Biochemist: This site on a ubiquitin-like protein from Glarea lozoyensis mixes hydrophobic side chains with lysines, so a binder must cover greasy surface while accommodating charge. Our starting point is a helical minibinder.

Target: MSDNEMSPEEEKPKIDNTILIRLKNQSAQESTFKIKPTTLFEKIINAYAKMHGKKVDTFRFFFDGHRLQATDTPKSLEMADGDLVDVFLEQTGGGC

Starting binder: SEEKIEEIIEAFKELVRVYTKKYDPSEFDDVFDKVYKIVDPEDREEMEEEYELFKEKIKRLYKEKKNGKNKEKTEEKIKRTMQIFQNYYLILLQ

The two are predicted to dock like this:
Amino acid sequence: MSDNEMSPEEEKPKIDNTILIRLKNQSAQESTFKIKPTTLFEKIINAYAKMHGKKVDTFRFFFDGHRLQATDTPKSLEMADGDLVDVFLEQTGGGC
Amino acid sequence: SEEKIEEIIEAFKELVRVYTKKYDPSEFDDVFDKVYKIVDPEDREEMEEEYELFKEKIKRLYKEKKNGKNKEKTEEKIKRTMQIFQNYYLILLQ
Repeated sequence: MSDNEMSPEEEKPKIDNTILIRLKNQSAQESTFKIKPTTLFEKIINAYAKMHGKKVDTFRFFFDGHRLQATDTPKSLEMADGDLVDVFLEQTGGGC
Repeated sequence: SEEKIEEIIEAFKELVRVYTKKYDPSEFDDVFDKVYKIVDPEDREEMEEEYELFKEKIKRLYKEKKNGKNKEKTEEKIKRTMQIFQNYYLILLQ
């Protein structure tokens, strides 16, 4: 059997492999989420919508100028601990 | 199970509201057990370790609060720590 699998030191079971990301809305309110680098952004979107009592389609999420998709992960986006995601309301022109 | 998730979230919210000023870790064990039973089995080991880290951090912050230095600032740290952990549960339950 291989010594350390196929990879460097990152192949060990990780006890604390979470990062903090900050979601900041247009009113400068922040919500902080502790997640794994492999967590699908779908879970973050769902959690944020649930937290605010809104439908999942209510919000758009941007990191580094790009709109995030449900299939993205912190790893695929190369996010670091403490990184900021901007949250905007889906464009409705005020809806009412 | 959506209604179970809502119950758990509300229970944690109440704990945050009450315990930012007075902490009893045993009451958080009840919420932990409820979440543990419904999360994916693959997340349980991580969840256990994160809960122990949360308890250690909260215990440390309450010791800081008792030392009398900047009580209000320490209470805000406690509240923030609890809210981050609540959000962690919310992620796991999705």

Structural biologist: Every structure and outcome here is a computed prediction, untested by experiment.

Biochemist: The first trial changes binder glutamate 2 to aspartate, aspartate 33 to lysine and glutamate 50 to aspartate. Glu2 pairs with target Lys50, Asp33 has no regular partner, and Glu50 pairs with and rests against target Lys34. Gain, loss or wash?

Structural biologist: A predicted loss. Both salt bridges survive and Lys33 finds no partner, but the shorter Asp50 no longer packs against Lys34, which may contribute.

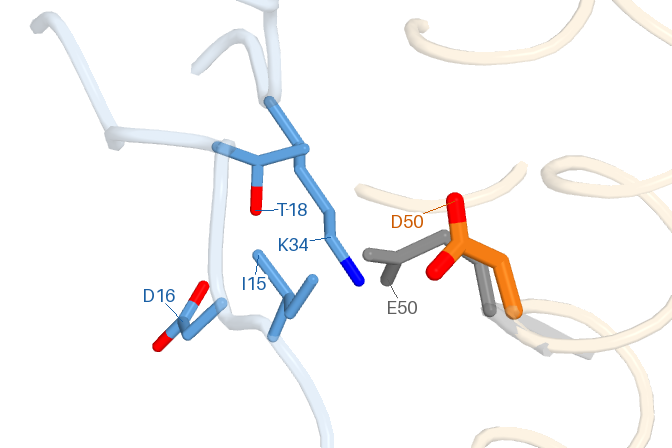
Binder glutamate 50 to aspartate near target Asp16 and Lys34, with the old side chain gray, the new orange and target residues blue. Throughout, dashed lines are the polar contacts of just the one model drawn; the discussion ignores those that don't recur across predictions.

Biochemist: Binder Ile91, on the fourth helix, contacts target Phe33, Ile35, Lys43, Ile44 and Ala47. How is binding affected by isoleucine 91 to valine?

Structural biologist: Positively, in the prediction, making this the best design so far. Val91 keeps only Phe33 and Lys43, and binder Glu50 stops packing against Lys34. The contacts don't explain the gain; perhaps a smaller branched side chain seats more easily.

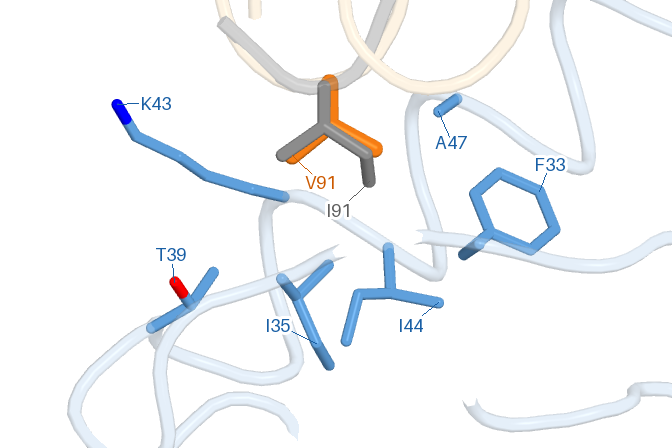
Binder isoleucine 91 to valine near target Phe33, Ile35 and Lys43.

Biochemist: Binder Glu6 pairs with target Lys50, and binder Glu50 with Lys34, though close to the target's acidic Asp16. Val91 sits as you described. Before I order glutamate 6 to arginine, glutamate 50 to leucine and valine 91 to alanine, do they hurt?

Structural biologist: Yes, predicted binding suffers badly, and no reliable complex emerges. Lost salt bridges, arginine facing lysine and reduced hydrophobic contact are all possible causes.

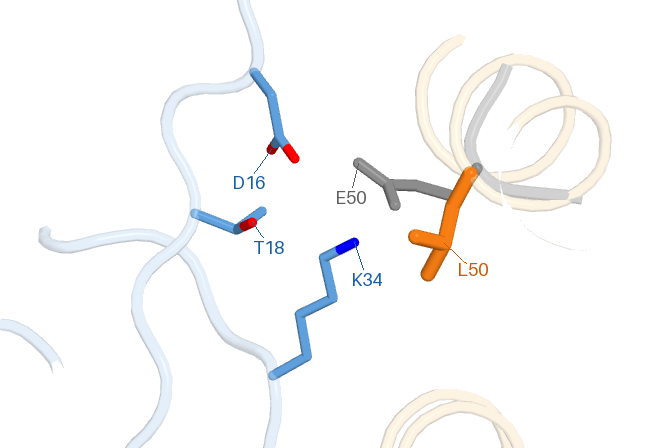
Binder glutamate 50 to leucine, superposed near target Asp16 and Lys34.

Biochemist: From those same glutamates, take glutamate 6 to glutamine and glutamate 50 to leucine, plus leucine 53 to tyrosine, where Leu53 grazes target Asp16. Gain, loss or wash?

Structural biologist: A large predicted loss. Gln6 loses its partner, Leu50 just brushes target Ile15, and Tyr53 lies against Ile15 and Lys34. Binder Tyr88 gains Lys34, but Leu90 leaves target Lys50. Leucine may suit the charged surroundings of position 50 poorly, though it is never tried alone.

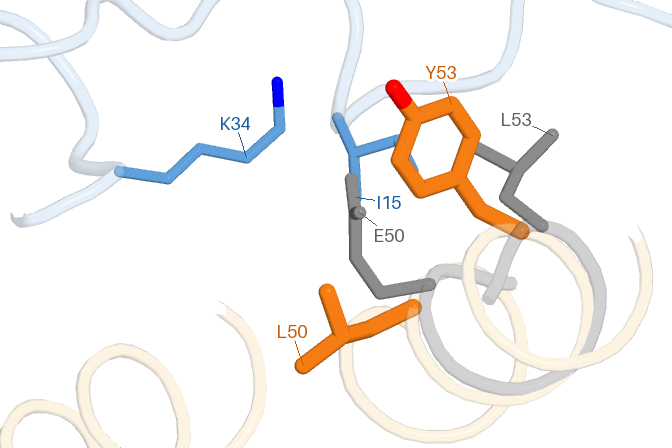
Binder glutamate 50 to leucine and leucine 53 to tyrosine, superposed near target Ile15 and Lys34.

Biochemist: Binder Arg80 has no lasting contact, Asn87 hydrogen-bonds to the backbone of target Thr32 and touches Phe33, and Val91 meets Phe33 and Lys43. What do arginine 80 to lysine, asparagine 87 to glutamine and valine 91 to isoleucine do?

Structural biologist: They sharply weaken predicted binding. Lys80 stays free and Ile91 keeps valine's partners. Gln87 touches Phe33 and Met51 but loses the backbone bond, plausibly because it is too long. Binder Gln94 gains hydrogen bonds, while Glu2 loses its salt bridge and Leu90 leaves Met51.

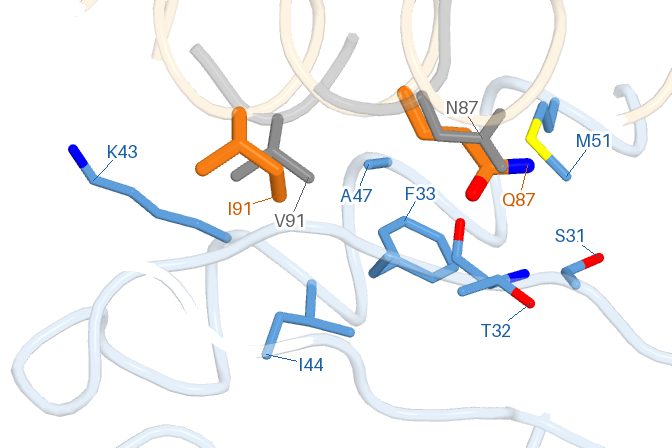
Binder valine 91 to isoleucine and asparagine 87 to glutamine near target Thr32, Phe33 and Met51.

Biochemist: Would glutamate 6 to glycine, leucine 53 to alanine and arginine 80 to glutamate hurt? They remove a bridge to target Lys50, a light touch on Asp16 and an unengaged side chain.

Structural biologist: No, they're predicted to be essentially neutral, and aren't kept. None of the new residues holds a target contact, so the Glu6 bridge looks dispensable.

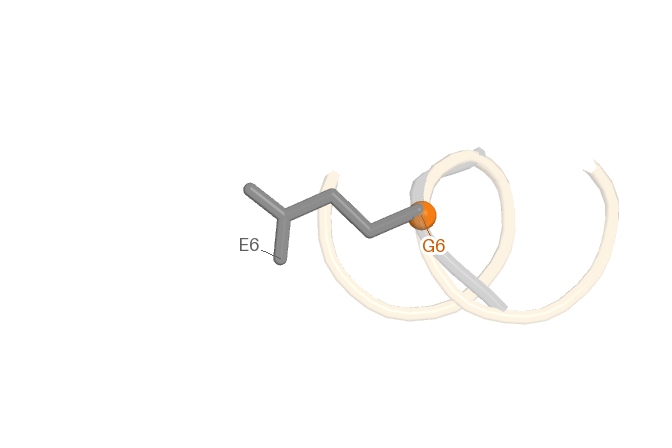
Binder glutamate 6 to glycine, superposed, with no target residue close enough to draw.

Biochemist: Now glutamate 6 to threonine, glutamate 50 to glutamine and arginine 60 to lysine. The glutamates still pair with target Lys50 and Lys34, and Arg60 is unengaged. Gain, loss or wash?

Structural biologist: A predicted gain, and all three enter the best design so far. Thr6 hydrogen-bonds to target Lys50, Gln50 to Asp16, and Lys60 stays free. Binder Tyr88 packs against Lys34 again. Replacing repulsion near Asp16 with a hydrogen bond could help, but no substitution is isolated.

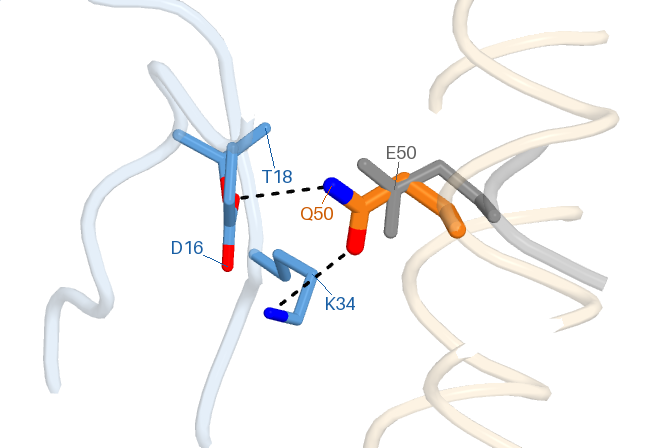
Binder glutamate 50 to glutamine near target Asp16 and Lys34.

Biochemist: With binder Tyr88 lying on target Lys34, how is binding affected by tyrosine 88 to serine?

Structural biologist: Negatively, by prediction. Ser88 still touches Lys34 and bonds to its backbone, and binder Asn87 gains Met51, but Thr6 loses its hydrogen bond. A ring probably covers the lysine's hydrocarbon stem better.

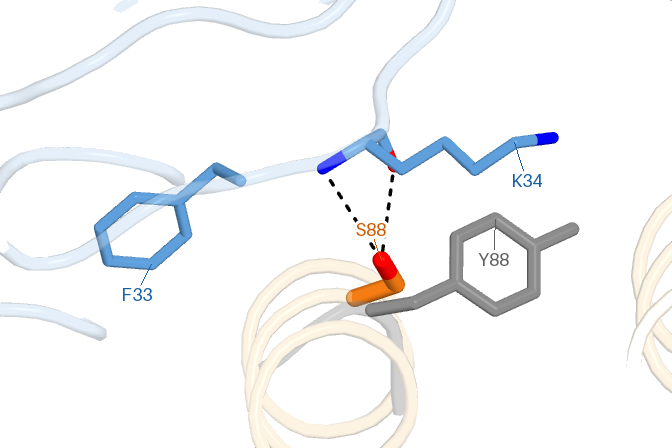
Binder tyrosine 88 to serine near target Phe33 and Lys34.

Biochemist: Binder Glu2 pairs with target Lys50, Glu49 skims Ile15, and Tyr88 covers Lys34. Before I order glutamate 2 to tyrosine, glutamate 49 to tyrosine and tyrosine 88 to tryptophan, do they hurt?

Structural biologist: Yes, modelled binding suffers. Tyr2 rests on target Lys50, Tyr49 reaches Lys14 and Asp16 and bonds to the Lys14 backbone, and Trp88 keeps Lys34. The Glu2 bridge and Thr6 bond vanish, which the added packing may not repay.

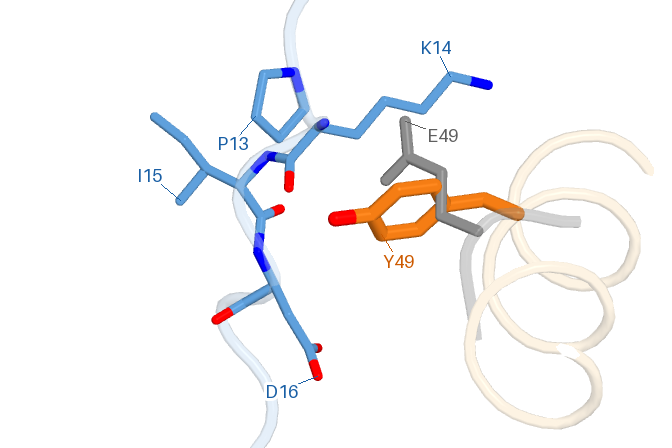
Binder glutamate 49 to tyrosine near target Lys14, Ile15 and Asp16.

Biochemist: Next come glutamate 2 to serine, glutamate 56 to tyrosine and tyrosine 88 to serine. Glu2 and Tyr88 hold their target lysines, while Glu56 is free. Gain, loss or wash?

Structural biologist: A computed loss. Ser2 hydrogen-bonds to target Lys50, Tyr56 reaches Lys12 and Pro13, and Ser88 behaves as before. Binder Thr6 and Gln50 lose their hydrogen bonds. Ser88 is unfavorable alone, so it may account for this.

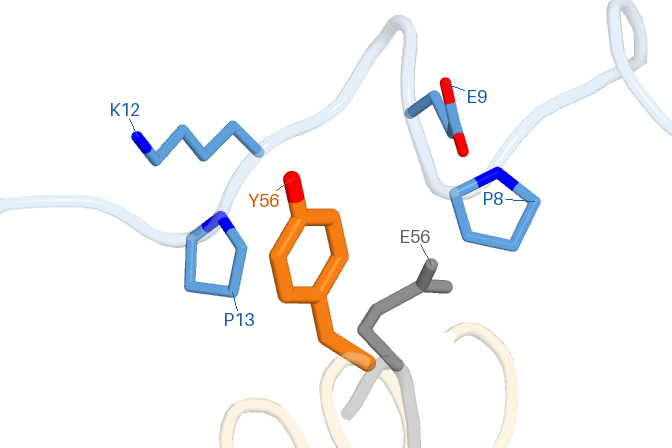
Binder glutamate 56 to tyrosine, superposed near target Lys12 and Pro13.

Biochemist: Binder Leu53 now rests on target Asp16, Arg80 grazes Thr32, and Val91 contacts Phe33. How do leucine 53 to phenylalanine, arginine 80 to isoleucine and valine 91 to glutamine affect binding?

Structural biologist: Very negatively in the model, which finds no convincing arrangement. A polar amide in valine's hydrophobic niche is one suspect.

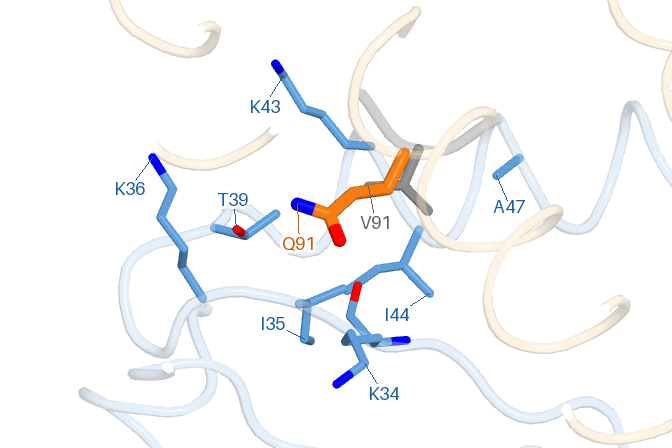
Binder valine 91 to glutamine, superposed near target Ile35, Lys43 and Ile44.

Biochemist: Binder Lys59 has no persistent target contact. Does lysine 59 to arginine hurt?

Structural biologist: No, predicted binding is about the same, and lysine stays. Arginine keeps the charge and likewise finds no partner.

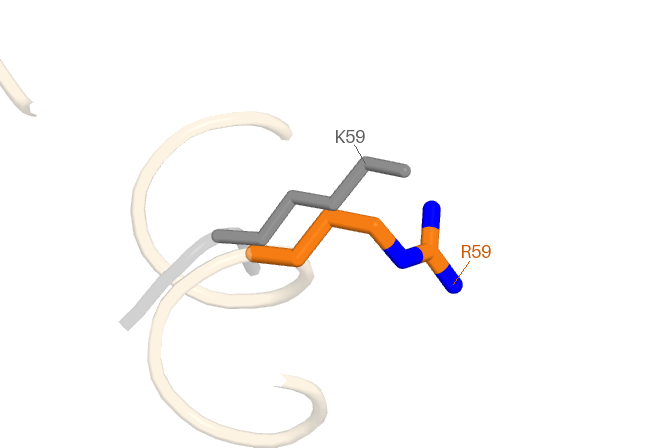
Binder lysine 59 to arginine, with no target residue close enough to draw.

Biochemist: Binder Tyr88 covers target Lys34, Leu90 meets Ala47, Lys50 and Met51, and Val91 meets Phe33. Tyrosine 88 to arginine, leucine 90 to isoleucine and valine 91 to alanine: gain, loss or wash?

Structural biologist: A severe predicted loss, without a trustworthy complex to inspect. Putting positive charge by Lys34 while reshaping the hydrophobic contacts may disrupt the center of the interface.

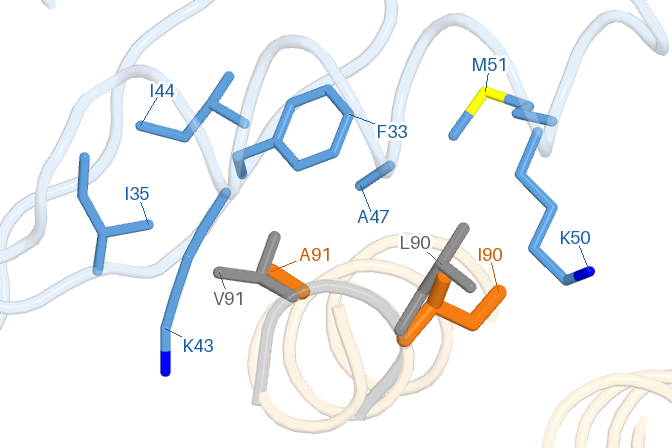
Binder valine 91 to alanine and leucine 90 to isoleucine, superposed near target Phe33, Ala47 and Met51.

Biochemist: What about glutamate 2 to alanine, arginine 80 to threonine and tyrosine 88 to phenylalanine? The old residues pair with target Lys50, graze Thr32 and cover Lys34, respectively.

Structural biologist: Predicted binding hardly changes, and they aren't adopted. Ala2 and Phe88 just brush their lysines, and Thr80 is free. The Glu2 bridge and tyrosine hydroxyl both seem expendable.

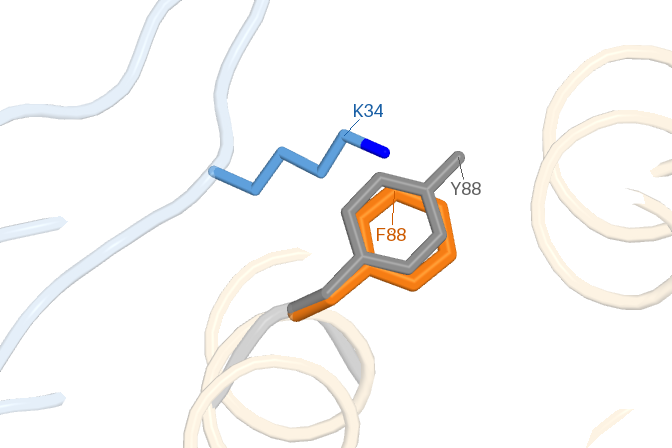
Binder tyrosine 88 to phenylalanine beside target Lys34.

Biochemist: Binder Glu2 pairs with target Lys50, Val91 touches Phe33, and Gln94 lies against Lys43, Asn46 and Ala47. Would glutamate 2 to aspartate, valine 91 to arginine and glutamine 94 to glutamate hurt?

Structural biologist: Yes, heavily in the prediction, with no dependable binding mode. A long cation in a hydrophobic niche beside Lys43 is a plausible cause.

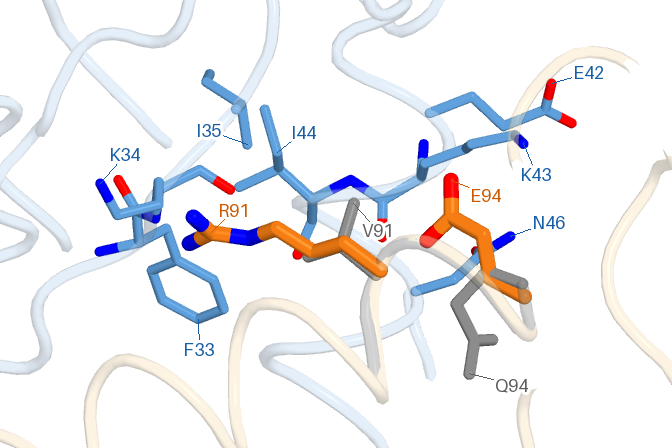
Binder valine 91 to arginine and glutamine 94 to glutamate, superposed near target Phe33, Lys43 and Asn46.

Biochemist: Binder Glu46 rests on target Lys36, while Glu49 skims Ile15 and Leu92 skims Lys43. Glutamate 46 to leucine, glutamate 49 to phenylalanine and leucine 92 to phenylalanine: gain, loss or wash?

Structural biologist: A large predicted loss, with no credible complex. Removing acid near Lys36 or adding bulky rings could be responsible.

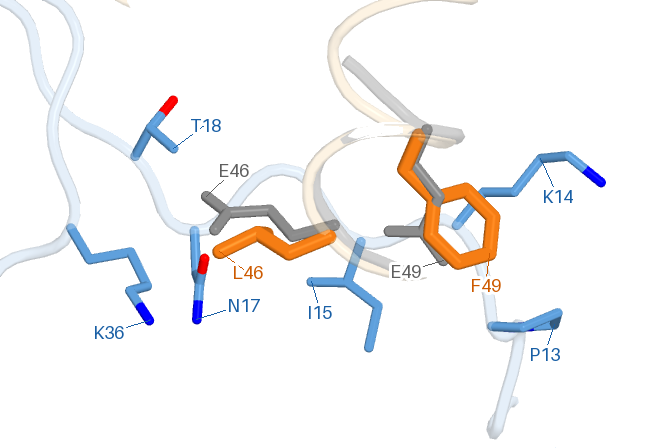
Binder glutamate 49 to phenylalanine and glutamate 46 to leucine, superposed near target Ile15 and Lys36.

Biochemist: Which design comes out best overall?

Structural biologist: The one carrying isoleucine 91 to valine, glutamate 6 to threonine, glutamate 50 to glutamine and arginine 60 to lysine. It is predicted to bind better than the start, with a confidently modelled interface.

Final binder: SEEKITEIIEAFKELVRVYTKKYDPSEFDDVFDKVYKIVDPEDREEMEEQYELFKEKIKKLYKEKKNGKNKEKTEEKIKRTMQIFQNYYLVLLQ

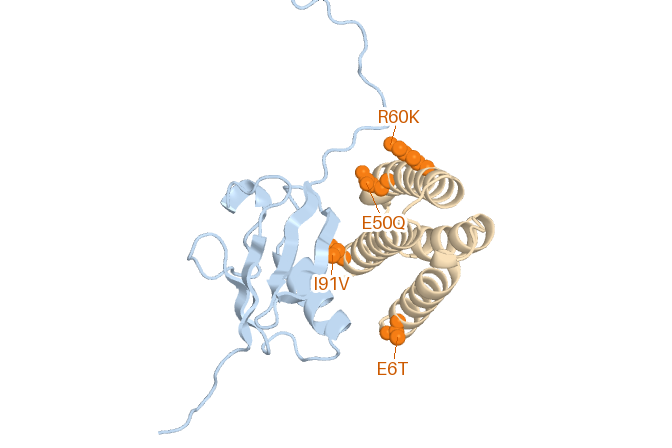
The whole final complex, target pale blue and binder pale orange, with side chains that differ from the start as orange spheres.

Biochemist: So what does this target want?

Structural biologist: The predictions favor a snug fourth helix: Asn87 bonding to the target's Thr32 backbone, tyrosine or phenylalanine at 88 beside Lys34, Leu90 against Ala47 and Met51, and compact Val91 on Phe33, with Gln94 just beyond. Around it they favor polar partners: Gln50 for target Asp16, Asp43 and Glu46 near Lys36, and Glu2 and Thr6 near target Lys50, though those two positions tolerate change.

They disfavor serine at 88. On evidence from combined substitutions only, they also argue against lengthening Asn87, leucine at 50, alanine, glutamine or arginine at 91, and extra aromatic bulk around the rim.